Interviewer: What is the target?

Designer: A lipocalin-like domain-containing protein from Alteromonadales, possibly just one domain of it. The site combines its largely hydrophobic N-terminal helix with neighboring strands and loops.

Interviewer: The target sequence is MKYFILVISLISSVALCEQPSHDSFTISSFSFKEPWEHYKASIFSDGTTVLIIENDANVSRTYKIENKSDTFSELLQILDNYQFMEFADNYGMNPEGMDPQCKEEWSHSGYSILTLQYSGQQKTVRINHGCKGFKREDEFKILSNSVKNTMGLMSYVGT

The starting design, a helical minibinder of 86 residues, is SEQMKRELVEMAMNHLAKFFTPDQAASLREIFEAAAETGPAGPQDPRLQALHAEFMELVKDMSPKTKDKLEGAMEVLIVDLEVKLQ

Computed backbone of the complex, before any changes:
């Protein structure tokens, strides 16, 4: 029942959700490795970037990453080049059985969530890391690394 | 907000209540309500560790097969919670 502590930790964070919606890109990921690792990073249209990392040691660390004011525009260009809006909303998120988009599904593999809020629109892509062989998987991995690099995350988190 | 607290608790119950008796589900709801009232806390916070221990008591007699299904439901719930909280 490893996930329950994460469930209640997320529910406890409800007080942090009262900020107005702004143009932003958010990536979060859970690695089920030992030690487990969870991170969430957001970049806003002015370049402000915040990274929060948690792990088994229960050390929550917050980093403010200095990015230029045009970094968000660079990120939008990367998302457009990879047609981020054309990815499915979900890969491997069917609790009742295998997602037909996946050629294989491995259990306990962790997840990633990528969310763009821009010009009054929102696109979220939810990926179970255990979903193998989905359409454009290689492009998605390259996109994920490109956004992490552009946001300045690579020295804090792995691929 | 108090509305967001209620929404998160209801989302969690909608995913998980089916695995429990009505009395157990009432206890589970109380666990989620208590978690919503702690304020932002990491996994090692003693208050969250205590709530985790209460949950482990609720599931202690579940079959391995039911525990696997419950764990799958929690995986989807975690993703839905993160999206809601973005």
């Amino acid at each position: 029942m490893k996930y329950f502590i994460l469930v209640i930790s997320l529910i406890s964070s409800v007080a942090l959700c009262e900020q107005p919606s702004h143009d932003s890109f958010t990536i979060s990921s859970f690695s089920f490795k030992e030690p487990w690792e969870h991170y969430k990073a957001s970049i806003f249209s002015d370049g402000t970037t915040v990274l929060i990392i948690e792990n088994d040691a229960n050390v929550s660390r917050t980093y403010k990453i200095e990015n230029k004011s045009d970094t968000f525009s660079e990120l939008l260009q990367i998302l457009d080049n990879y047609q981020f809006m054309e990815f499915a909303d979900n890969y491997g998120m069917n609790p009742e059985g295998m997602d037909p988009q996946c050629k294989e599904e491995w259990s306990h593999s962790g997840y990633s969530i990528l969310t763009l809020q821009y010009s009054g629109q929102q696109k979220t892509v939810r990926i179970n890391h255990g979903c193998k062989g989905f359409k454009r998987e290689d492009e998605f991995k390259i996109l994920s690394n490109s956004v992490k690099n552009t946001m300045g995350l690579m020295s804090y988190v792995g691929t | 907000s108090e509305q967001m607290k209620r929404e998160l608790v209801e989302m969690a119950m909608n995913h998980l209540a089916k695995f429990f008796t009505p009395d157990q589900a009432a206890s589970l709801r109380e666990i989620f309500e208590a978690a919503a009232e702690t304020g932002p806390a990491g996994p090692q916070d003693p208050r969250l560790q205590a709530l985790h221990a209460e949950f482990m008591e609720l599931v202690k007699d579940m079959s391995p097969k039911t525990k696997d299904k419950l764990e799958g439901a929690m995986e989807v719930l975690i993703v839905d919670l993160e999206v809601k909280l973005q």

How are its mutants judged?

Designer: Every structure and binding outcome here is computed, not measured. Each mutant is compared with the template, meaning the best design so far.

Interviewer: Is the mutant with P to W at position 43 a stronger binder?

Designer: Yes, it is predicted to be stronger, and it becomes the template. In this binder loop, proline touches target I5 and W36. Tryptophan keeps those, reaches L6, F30, H38 and E54 through D56, and hydrogen-bonds to E54 through its backbone. The large ring probably fills space that proline leaves empty.

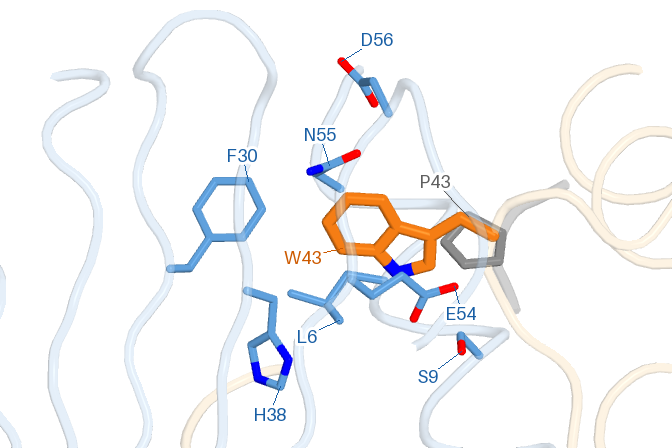
P to W at binder position 43, old side chain in gray and new in orange, with target residues including L6, F30, H38 and E54 in blue. Throughout, dashed lines are the polar contacts of just the one model drawn; the description keeps to bonds found in a majority of the models.

Interviewer: Should I prioritize L to I at position 77?

Designer: No, predicted binding falls, so leucine stays. Both residues touch target V7 from the binder's fourth helix, while binder H52 loses target I5. Isoleucine branches closer to the backbone, which may suit this spot less well.

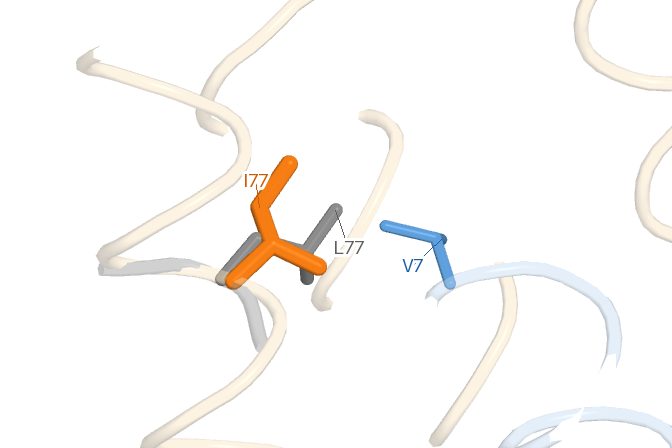
L to I at binder position 77, with target V7.

Interviewer: What does L to D at position 81 do to affinity?

Designer: It lowers predicted affinity sharply. Leucine, also on the fourth helix, sits against target V7, L10 and I11. With aspartate, no reliable bound arrangement emerges, plausibly because burying a charge among those hydrocarbon side chains is costly.

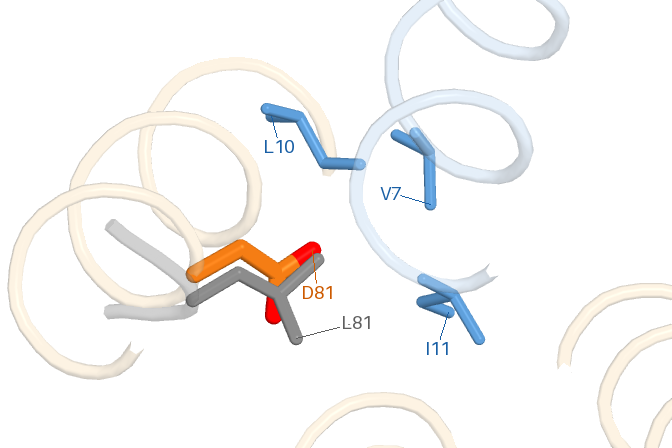
L to D at binder position 81, with target V7, L10 and I11.

Interviewer: Suppose I introduce H to F at position 52. What happens to binding?

Designer: Predicted binding decreases a great deal. Histidine, on the binder's third helix, touches target F4 and I5. Phenylalanine keeps both and adds M1, so the contacts don't explain the drop.

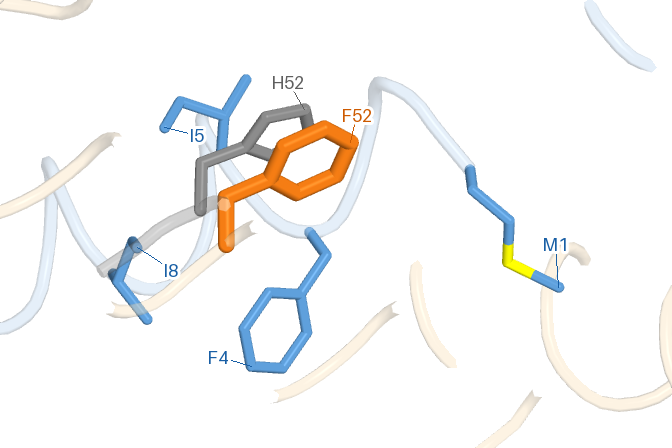
H to F at binder position 52, with target M1, F4, I5 and I8.

Interviewer: Take L to T at position 8, A to I at 41, G to D at 42 and L to V at 70 together. Better or worse than the template?

Designer: Worse, by prediction. Binder T8 still touches target I11 and V14, and V70 still touches M1. In the binder loop, however, I41 loses alanine's backbone hydrogen bonds to target S9 and S12, and D42 finds no steady partner. Binder W43 also loses target H38. A disturbed loop could be responsible, but no substitution can be singled out.

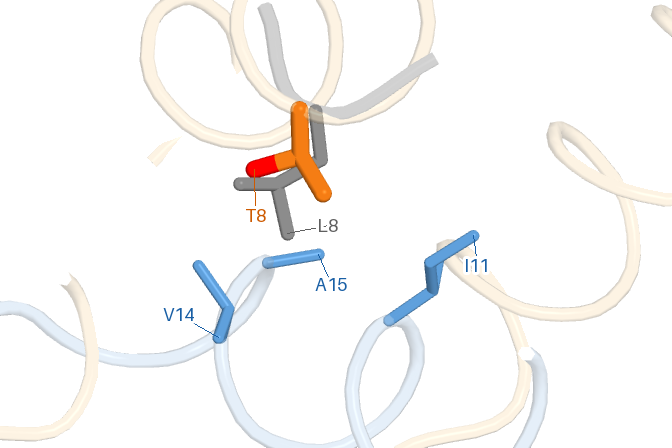
L to T at binder position 8, with target I11, V14 and A15.

Interviewer: Does L to F at position 81 weaken the binder's hold?

Designer: Yes, the predicted hold is reduced. Phenylalanine meets the same target V7, L10 and I11, but neighboring binder E82 loses target L10. Together with the aspartate result, this suggests the position needs leucine's shape as well as its hydrophobicity.

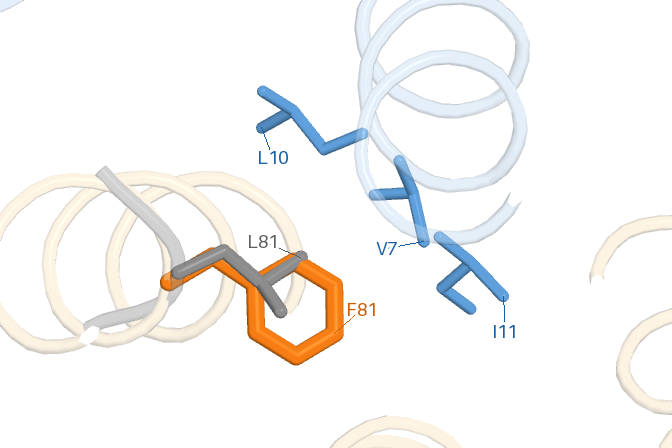
L to F at binder position 81, with target V7, L10 and I11.

Interviewer: Does E to Y at position 71 make a stronger binder?

Designer: Yes, the prediction is stronger, and this mutant is the new template. Glutamate, on the fourth helix, touches target M1 and Y3 and hydrogen-bonds to the K2 backbone. Tyrosine keeps only M1, which binder K67 and L70 release, while binder H52 gains a hydrogen bond to the M1 backbone. The target's tip may settle better beside a ring, though the contacts alone don't make that clear.

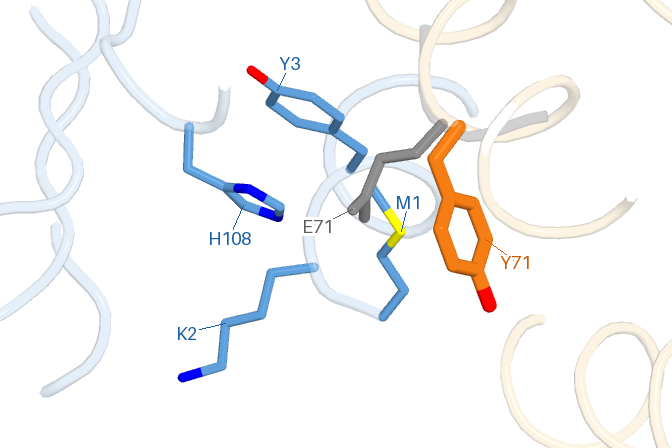
E to Y at binder position 71, with target M1, K2, Y3 and H108.

Interviewer: Is K to R at position 5 worth prioritizing?

Designer: Not particularly. Predicted binding is about the same, so lysine stays. Both long, positive side chains touch target V14 from the binder's first helix, and valine offers arginine's charged tip nothing extra.

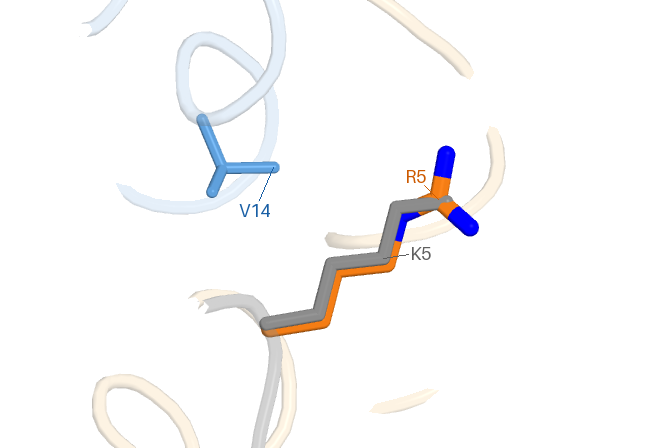
K to R at binder position 5, with target V14.

Interviewer: What do A to G at position 41, G to N at 42, Y to E at 71 and E to F at 82 do to affinity together?

Designer: They lower predicted affinity greatly. Binder E82 hydrogen-bonds to S28, H38 and Y111 on the target's strands. Phenylalanine touches L10, F30 and H38 but cannot make those bonds. Binder G41 keeps its backbone bonds and N42 reaches target N58, while W43 loses target F30, H38 and its bond to E54. Losing the glutamate's network is a plausible cause, but the mutant also undoes the helpful tyrosine at 71, so the blame can't be divided.

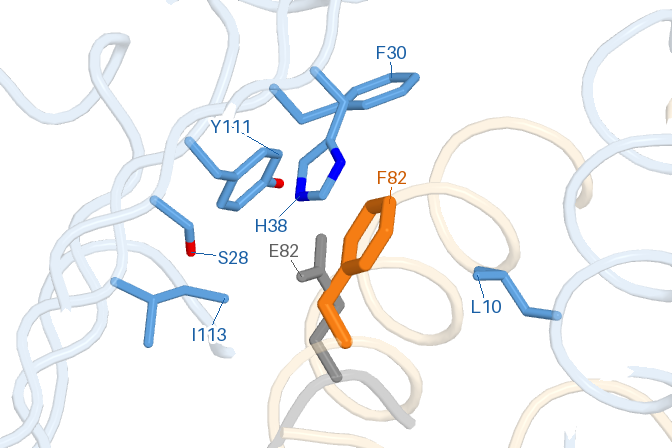
E to F at binder position 82, with target S28, H38, Y111 and their neighbors.

Interviewer: If I introduce F to Y at position 55, what happens?

Designer: Predicted binding decreases. Either ring rests against target F4 from the third helix, but binder H52 loses its hydrogen bond to the target's M1 backbone. The added hydroxyl may unsettle that corner in this template.

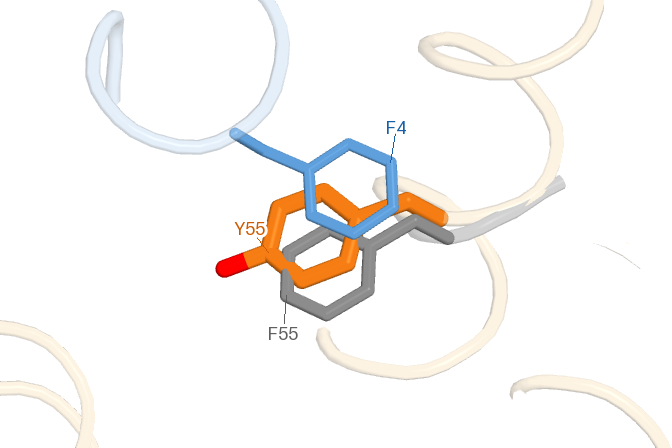
F to Y at binder position 55, with target F4.

Interviewer: Do G to N at position 42, Q to K at 49, H to D at 52 and F to Y at 55 leave binding better or worse?

Designer: Better in the prediction, and all four enter the template. Binder D52 touches target I5, giving up histidine's contacts with M1 and F4. Binder Y55 stays against F4, while N42 and K49 only graze the target. Elsewhere, binder D68 gains a hydrogen bond to target H108, M74 reaches V7 and E75 reaches F32, although W43 loses L6, F30 and H38. No substitution earns the credit alone. Since Y55 by itself is unfavorable, either the others outweigh it or its effect depends on its neighbors.

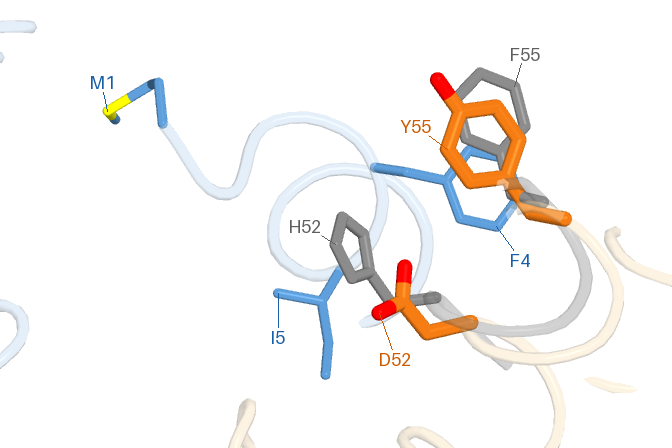
H to D at binder position 52 and F to Y at 55, with target M1, F4 and I5.

Interviewer: Does G to W at position 39 reduce the hold?

Designer: No, the predicted hold is about the same, and glycine stays. Glycine only brushes target S12, whereas tryptophan reaches from the loop to A15 and L16. However, binder A41 loses its backbone bonds to target S9 and S12, so gain and loss may cancel.

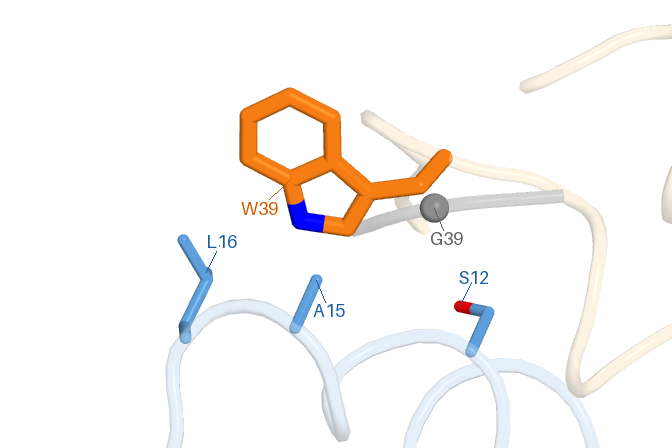
G to W at binder position 39, with target S12, A15 and L16.

Interviewer: Is the mutant with L to I at position 8, G to L at 39, V to Y at 76 and V to I at 83 stronger?

Designer: No, it is predicted to be far weaker. Binder I8 adds target I11, L39 remains marginal, and Y76 spreads from a faint touch on M93 across to P95. Binder I83 keeps target I113 and T124 but loses R126, and the salt bridge between binder K18 and target E96 disappears. Added bulk may displace the binder along that edge, though the substitutions can't be separated.

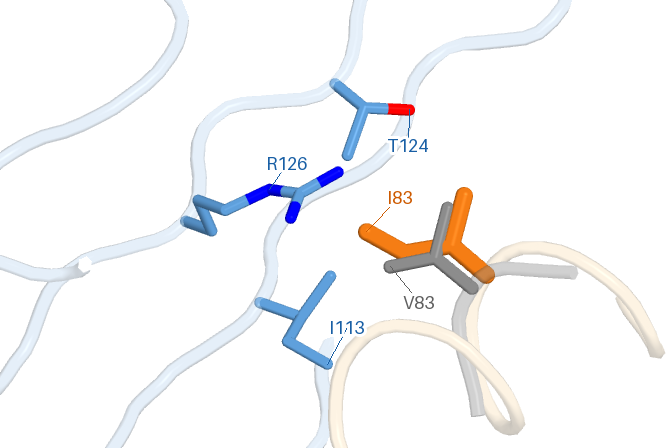
V to I at binder position 83, with target I113, T124 and R126.

Interviewer: Should I prioritize L to Y at position 77?

Designer: No, predicted binding falls steeply. Tyrosine keeps target V7 and adds I11, but binder L81 loses V7, L85 loses L10, and A41 loses its bond to S9. The ring probably crowds the target helix away from its other partners.

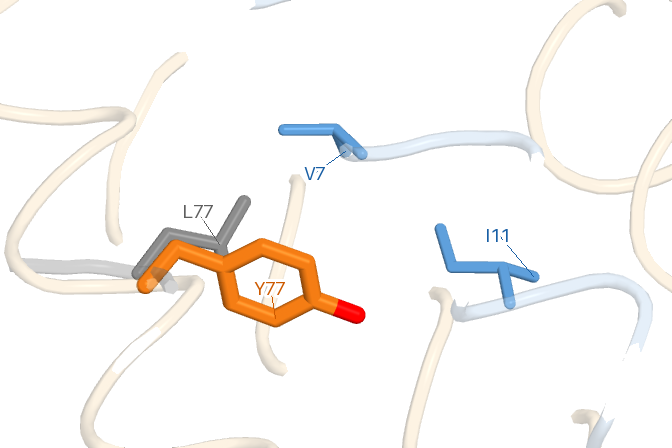
L to Y at binder position 77, with target V7 and I11.

Interviewer: And what does L to Q at position 77 do to affinity?

Designer: It lowers predicted affinity severely, with no trustworthy bound structure. Glutamine is near leucine in size but would bring a polar amide beside target V7. With isoleucine and tyrosine also faring worse, both shape and nonpolar character seem to matter.

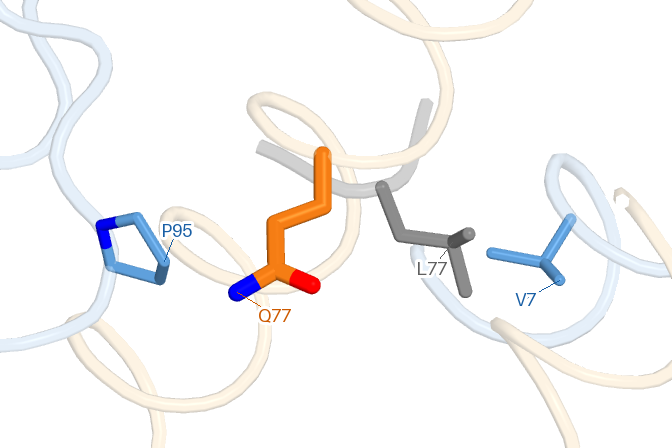
L to Q at binder position 77, laid onto the earlier design's pose, with target V7 and P95.

Interviewer: Which design is best overall?

Designer: The one carrying N42, W43, K49, D52, Y55 and Y71. It is predicted to bind far better than the start, with a confidently modelled interface.

Its sequence is SEQMKRELVEMAMNHLAKFFTPDQAASLREIFEAAAETGPANWQDPRLKALDAEYMELVKDMSPKTKDKLYGAMEVLIVDLEVKLQ

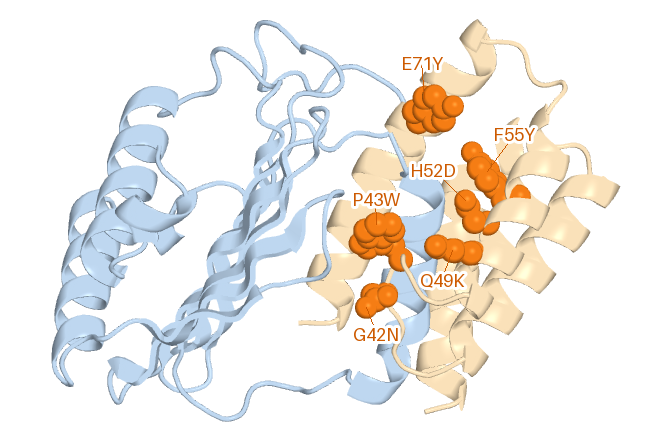
The final complex, target in pale blue and binder in pale orange, with side chains that differ from the start as orange spheres.

Interviewer: What does this target want from a binder?

Designer: The predictions favor a close hydrophobic fit around target F4, V7, L10 and I11, supplied by binder F32, M74, L77, I78 and L81. Leucine beats every alternative tried at 77 and 81. They also favor tryptophan at binder position 43, near target I5 and W36, and tyrosine at 71, by the target's N-terminus. Binder D52 and Y55 are supported only as part of their group.

The best design also keeps its polar anchors: binder E82 bonded to target S28, H38 and Y111, and the binder's A41 backbone bonded to target S9 and S12. The predictions argue against polar side chains or aromatic rings at 77 and 81, against phenylalanine at 52, and against adding bulk at the expense of existing contacts.